# Mutating a minibinder against a DinB superfamily protein

The starting design is a helical minibinder of 92 residues, set against a DinB superfamily protein from Cytophagales.

Target: MQESQRIADQLKRSMEGEAWHGPALLELLADVSAPEAAAHPLPVAHSIWELCLHLNCWQVAVLQRLQGQAMEYAPDEDWPTPPAPTEAAWQQALEQLQYTYRQLQAAILQLPDEQLEQPCPGKNYSLYILLHGLIQHILYHGGQIALLRKALQV

Starting binder: QDYKDLSKEEKKKLFEEKAAKIKELAEKGDADGLLDFLEENGEFLFDFLMNYPFEDKEEFVEYASIFMYAQNLVAEEFGDTERMFDFQYKFR

Structure prediction before any mutation:
Amino acid sequence: MQESQRIADQLKRSMEGEAWHGPALLELLADVSAPEAAAHPLPVAHSIWELCLHLNCWQVAVLQRLQGQAMEYAPDEDWPTPPAPTEAAWQQALEQLQYTYRQLQAAILQLPDEQLEQPCPGKNYSLYILLHGLIQHILYHGGQIALLRKALQV
Amino acid sequence: QDYKDLSKEEKKKLFEEKAAKIKELAEKGDADGLLDFLEENGEFLFDFLMNYPFEDKEEFVEYASIFMYAQNLVAEEFGDTERMFDFQYKFR
């Protein structure tokens, strides 16, 4: 099995499930309502909605780096402000997150393994490290979402 | 891993001791020490927050906020560095 295929499988597990040690990101988000996503049950923390938008920003930046572009967000630009908390807006955020994920999955599957050793554009580490970093970042914020869900009693 | 055999009361006391250390490191502005502490203790801290049977939601909010604040401080300092990725990997 190619290493890029193993990375794509790990990304799929972090997003869709069959994770060995807890629910995947989309599983954690599936029964969250717009008011719950917008709430700040831990006042020092971002909302579930803000985390969802932040994770999409991460996915977009990784996708652009796979395409050879060094994308940098301005301060706080990777933390977009959620819109008014309608269910339609929340579903749109979830659809956008999934759309970017599918683009990433396709790009990783087409990535020749020798490209993984290449420098990540704009960073001091390889594309291999970047892609595993994305997977770890998804799982890390998944843990935060799990705590926010518990604070909301979902 | 040695915390799994502790009683409910012992786990709560242990969490409170580690939360006090988090506050100390944060007050000093010691982001490197805080990251090391979270690497060593994060599994216990997260497991306690998820599994302890809090009867008082305000107590859960207080305890979870200490942990989330610590995570936010290290994320701000270390960002998308390889060291931050290594930290996040250890929570798997």

The binder's second and third helices gather around target Leu147, with the third also reaching Leu42, Tyr140 and Gln144. Its fourth helix lies along the target from Ile129 to Tyr140. All structures and binding effects here are computed, not measured.

## Phenylalanine 67 to alanine, glutamine 71 to phenylalanine, glutamine 88 to tyrosine

When these mutations are introduced, the predicted complex is weaker. Alanine gives up the packing on target Leu147, and the incoming rings lose the glutamines' hydrogen bonds to target Gln144 and His137. Any of these losses could matter, and the starting design stays.

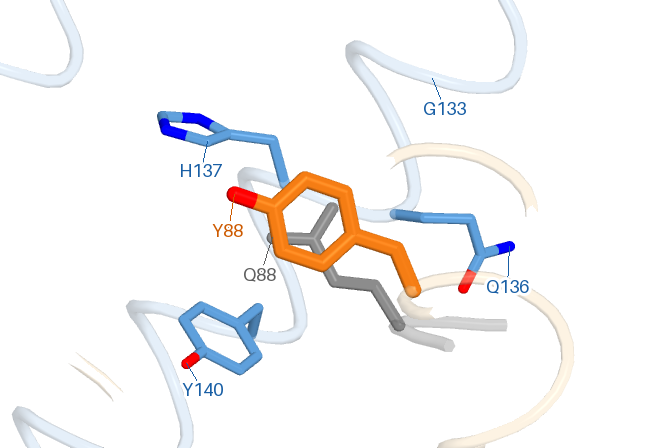
Glutamine 88 to tyrosine near target Gln136, His137 and Tyr140, with the old side chain gray, the new one orange and target residues blue. These views use one predicted model apiece and draw its polar contacts as dashes; some don't hold up in repeat predictions, and the text doesn't count them.

## Phenylalanine 87 to methionine

The complex bearing this mutation is likely tighter than the starting one. Both side chains pack on target Tyr140, but binder Phe60 now reaches target Leu147, and binder Gln71 packs on target Gln144. Flexible methionine may let the helices settle more closely. This variant becomes the best design so far.

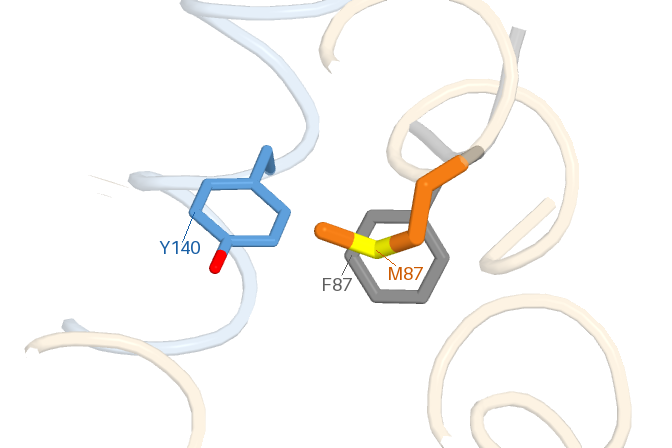
Phenylalanine 87 to methionine beside target Tyr140.

## Glutamine 71 to phenylalanine

For this binder, the mutation is predicted to hinder binding. Glutamine hydrogen-bonds to target Tyr140 and Gln144, whereas phenylalanine only packs on Tyr140. Binder Met84 and Met87 also lose that tyrosine, suggesting that the rigid ring disturbs its neighbors. Glutamine stays.

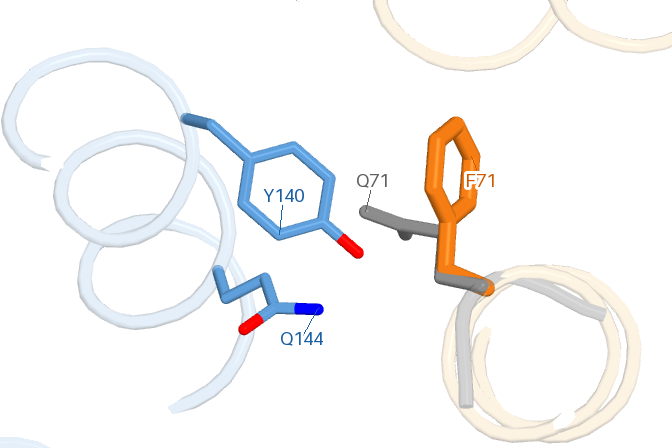
Glutamine 71 to phenylalanine beside target Tyr140 and Gln144.

## Glutamine 71 to methionine, alanine 75 to glutamate, glutamine 88 to methionine

Carrying these mutations, the binder forms a stronger predicted interaction than the best design so far. Where alanine made no steady contact, Glu75 hydrogen-bonds to target His54, His137 and His141; a carboxylate suits histidines, which can donate such bonds. Binder Met71 keeps the packing on target Tyr140 and Gln144, while binder Met88 trades a hydrogen bond to target His137 for packing. No mutation can be credited alone, and all three are carried forward.

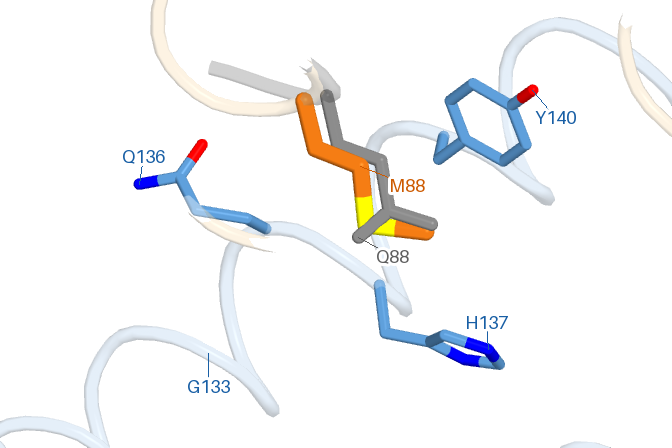
Glutamine 88 to methionine near target Gln136, His137 and Tyr140.

## Tyrosine 69 to phenylalanine

If this mutation is made, the binder is expected to bind about equally well. Either ring only grazes target Val44, so the hydroxyl seems to contribute little. Tyrosine stays.

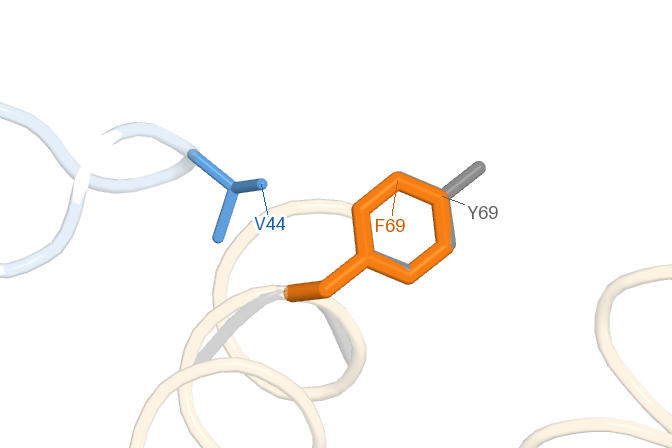
Tyrosine 69 to phenylalanine near target Val44.

## Tyrosine 89 to phenylalanine

Predicted binding stays put with this mutation. Both rings pack on target Gln136, a contact that apparently needs no hydroxyl. The mutation is not kept.

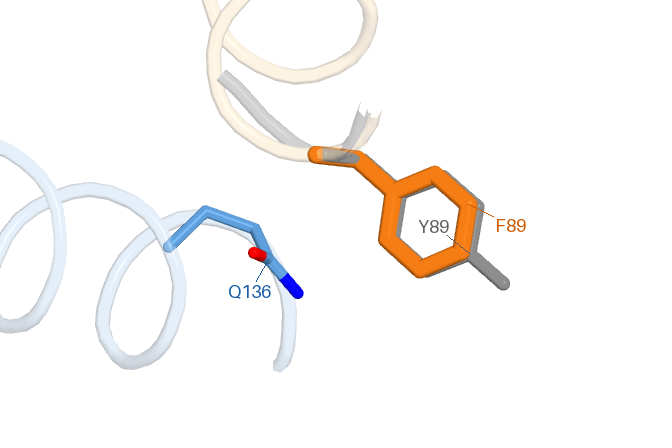
Tyrosine 89 to phenylalanine beside target Gln136.

## Aspartate 80 to isoleucine

With isoleucine here, the modelled complex is weaker. The binder's loop aspartate packs on target Trp58, forms a salt bridge with Lys123 and bonds through its backbone to Tyr125. Isoleucine loses all this and packs on target His137 instead. The charge probably helps hold the loop in place, and aspartate stays.

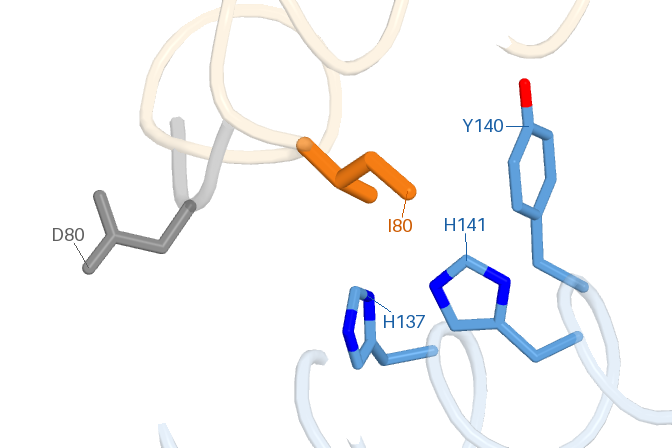
Aspartate 80 to isoleucine near target His137, Tyr140 and His141, with the old binder superimposed on the new pose.

## Phenylalanine 60 to valine, glycine 79 to phenylalanine, methionine 87 to valine

This variant's complex is likely far looser than that of the best design so far. Binder Val60 keeps target Ala151 and gains Val154 but loses Leu147 and Lys150, while binder Val87 no longer holds target Tyr140. Binder Phe79 does pack on target Trp58, which glycine only brushed. Shortening the two hydrophobic side chains plausibly costs more than that adds, and the variant is dropped.

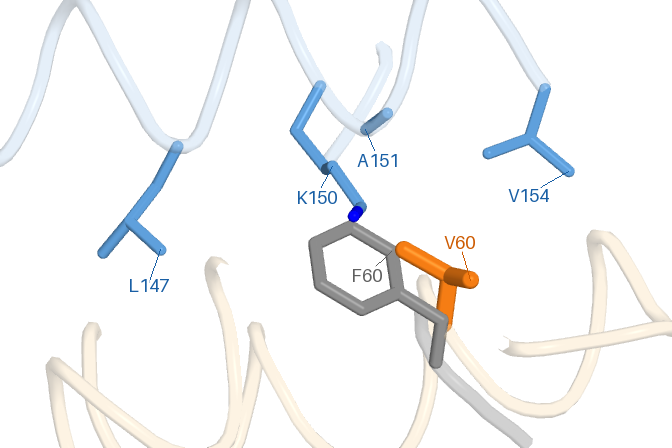
Phenylalanine 60 to valine near target Leu147, Lys150, Ala151 and Val154.

## Phenylalanine 46 to tyrosine, glutamate 75 to aspartate, methionine 84 to phenylalanine

Together these mutations are roughly neutral for predicted binding. Binder Tyr46 keeps the packing on target Gly143 and Leu147. The shorter Asp75 loses the hydrogen bonds to the target histidines, while binder Phe84 adds target His137 to its Tyr140 contact. The ring may compensate, or a nearby negative charge may suffice. None is kept.

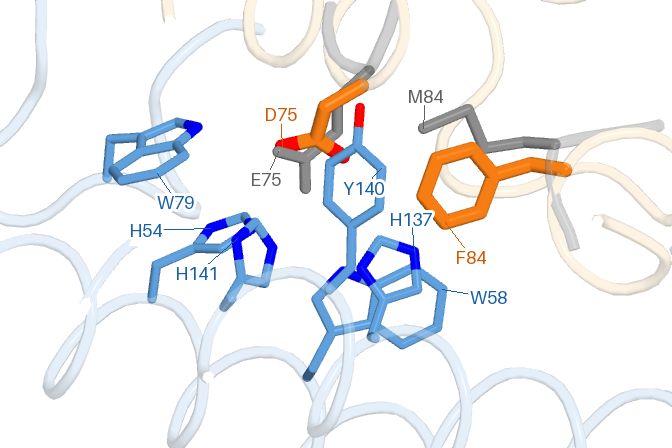
Glutamate 75 to aspartate and methionine 84 to phenylalanine near target His54, His137, Tyr140 and His141.

## Glutamate 75 to serine, threonine 81 to tyrosine, tyrosine 89 to serine

Carrying these mutations, the binder makes a weaker predicted interaction. The serines forfeit the bonds to the target histidines and the packing on target Gln136. Threonine scarcely met the target, whereas Tyr81 packs widely, including on target Trp58, Val62 and Leu130, though binder Asp80 loses Trp58. The new packing apparently cannot cover the losses, and the variant is dropped.

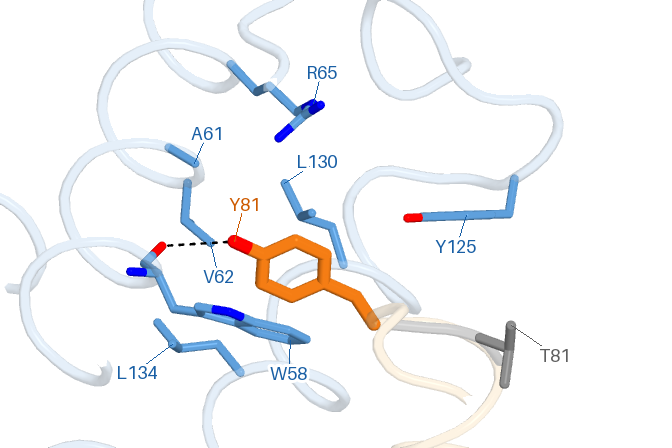
Threonine 81 to tyrosine near target Trp58, Val62, Tyr125 and Leu130, with the old binder superimposed on the new pose.

## Lysine 57 to isoleucine, methionine 71 to tryptophan, glutamate 75 to histidine

If these mutations are made, the binder is expected to bind worse. Yet binder Ile57 gains packing on target Ala151 and Gln153, binder Trp71 extends to target Gly143 and Leu147, and binder His75 still bonds to target His137 and His141. The contacts do not explain the result, though the lost negative charge or tryptophan's bulk might. None is kept.

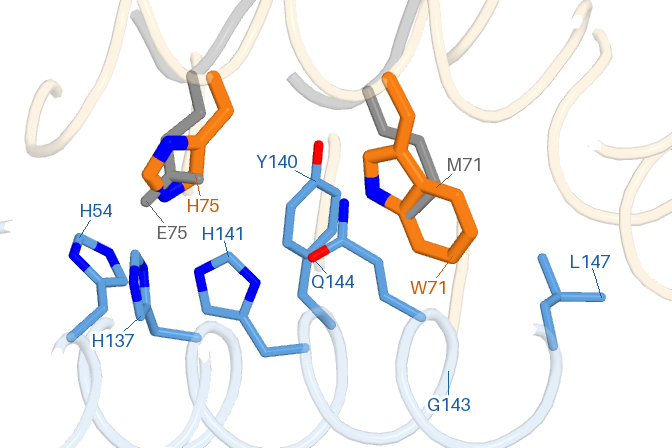
Glutamate 75 to histidine and methionine 71 to tryptophan near target His54, His137, Tyr140, His141 and Gln144.

## Leucine 49 to phenylalanine, alanine 64 to glutamate, methionine 88 to valine

Predicted binding goes down with this set. Binder Phe49 loses leucine's backbone bond to target Lys150, and binder Val88 falls short of target His137. Binder Glu64 brings a charge against target Leu42 and Leu147, probably a poor match, and binder Met50 and Phe60 lose that second leucine. The variant is dropped.

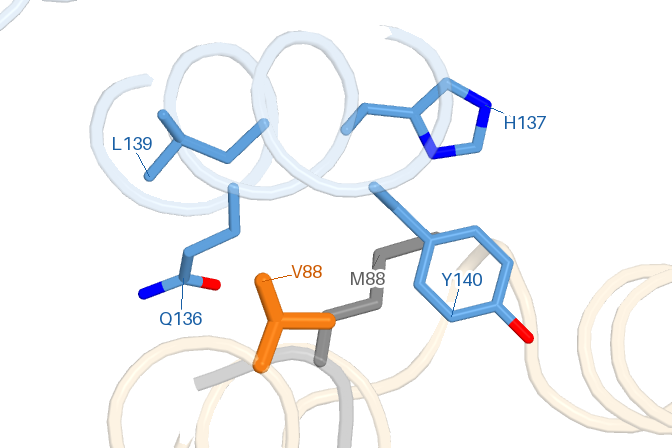
Methionine 88 to valine near target Gln136, His137 and Tyr140.

## Lysine 57 to phenylalanine, phenylalanine 67 to methionine, phenylalanine 91 to leucine

When these mutations are introduced, the predicted complex is little different. Binder Phe57 gains packing on target Ala151 and Gln153, binder Met67 loosens the contact with target Leu147, and binder Leu91 still covers target Tyr140. Gain and loss may cancel, and none is kept.

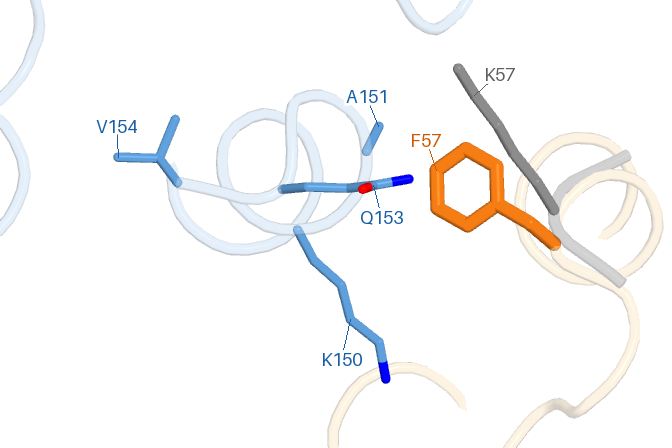
Lysine 57 to phenylalanine near target Ala151 and Gln153.

## Phenylalanine 60 to tyrosine, threonine 81 to lysine, glutamate 82 to arginine

This variant's complex is likely about as tight as that of the best design so far. Binder Tyr60 swaps packing on target Leu147 for a hydrogen bond to its backbone. Binder Lys81 makes no steady contact, and Arg82 packs on target Ile129 as glutamate did, suggesting that the sign of this charge matters little. The mutations are not kept.

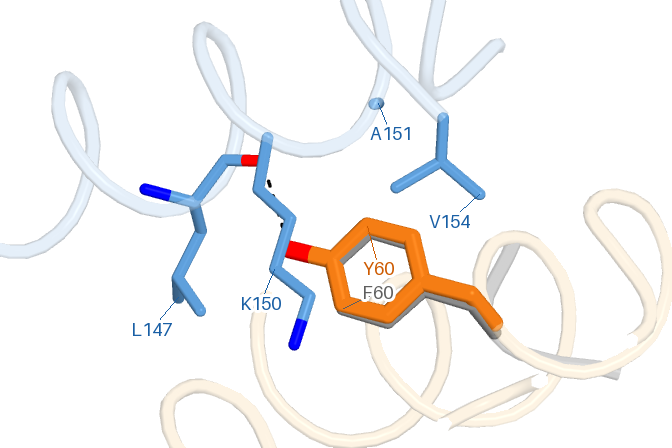
Phenylalanine 60 to tyrosine near target Leu147, Lys150 and Ala151.

## Asparagine 72 to proline, glutamate 75 to glycine, phenylalanine 91 to tyrosine

These mutations are predicted to hinder binding severely. The binder loses its hydrogen bonds to target Gln144 and the histidines, Tyr91 leaves target Tyr140, and binder Asp80 loses its salt bridge. Proline and glycine both tend to destabilize helices, which may spread the damage. The variant is dropped.

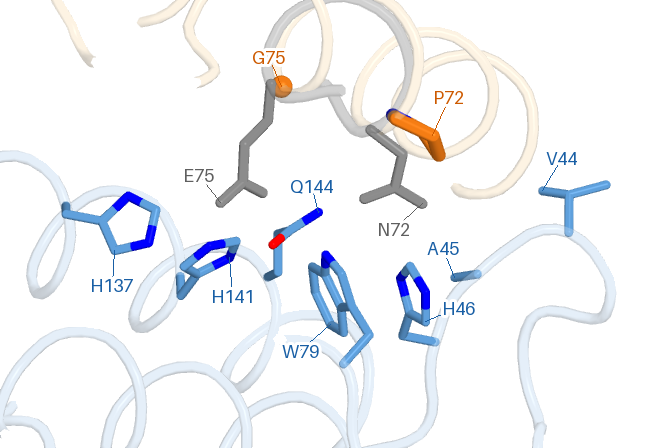
Glutamate 75 to glycine and asparagine 72 to proline near target His137, His141 and Gln144.

## Phenylalanine 46 to tyrosine

With this mutation alone, the predicted interaction about matches that of the best design so far. Either ring packs on target Gly143 and Leu147, so the hydroxyl appears tolerated without adding anything. Phenylalanine stays.

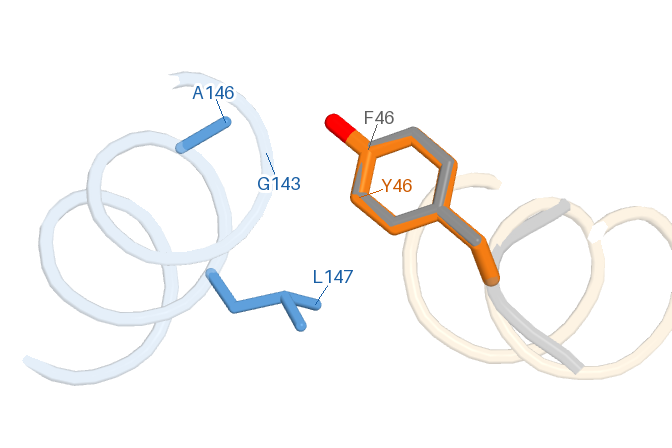
Phenylalanine 46 to tyrosine near target Gly143 and Leu147.

## What the target wants from a binder

The best design overall carries Met71, Glu75, Met87 and Met88. It is predicted to bind better than the starting design, with a confidently modelled interface.

Final binder: QDYKDLSKEEKKKLFEEKAAKIKELAEKGDADGLLDFLEENGEFLFDFLMNYPFEDKEEFVEYASIFMYAMNLVEEEFGDTERMFDMMYKFR

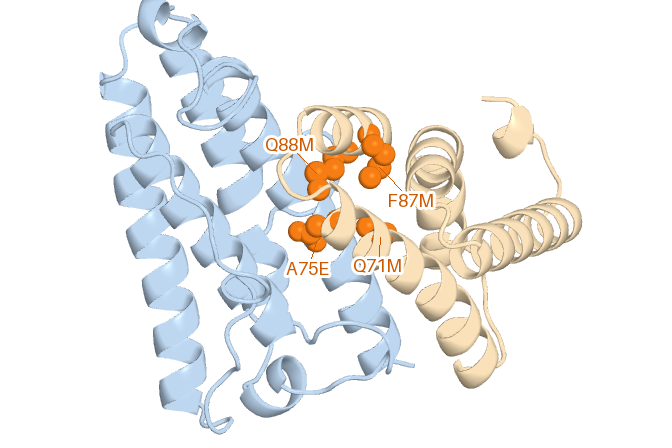
The final complex, with the target pale blue, the binder pale orange and side chains changed from the start as orange spheres.

The predictions favor hydrophobic cover over two target patches: Leu147, met by binder positions 46, 49, 50, 60, 67 and 68, and Tyr140, met by 71, 84, 87, 88 and 91. Flexible methionine suits 87 and, as part of a joint change, 71 and 88. They also favor an acidic residue at binder position 75, facing the target histidines, and aspartate at 80, paired with target Lys123. Phenylalanine and tyrosine appear interchangeable at binder positions 46, 69 and 89.

The predictions disfavor phenylalanine at binder position 71 and isoleucine at 80. Less certainly, because these come from combined mutations, they argue against tryptophan at 71, valine at 60, 87 or 88, a charge at 64, and proline or glycine in the third helix.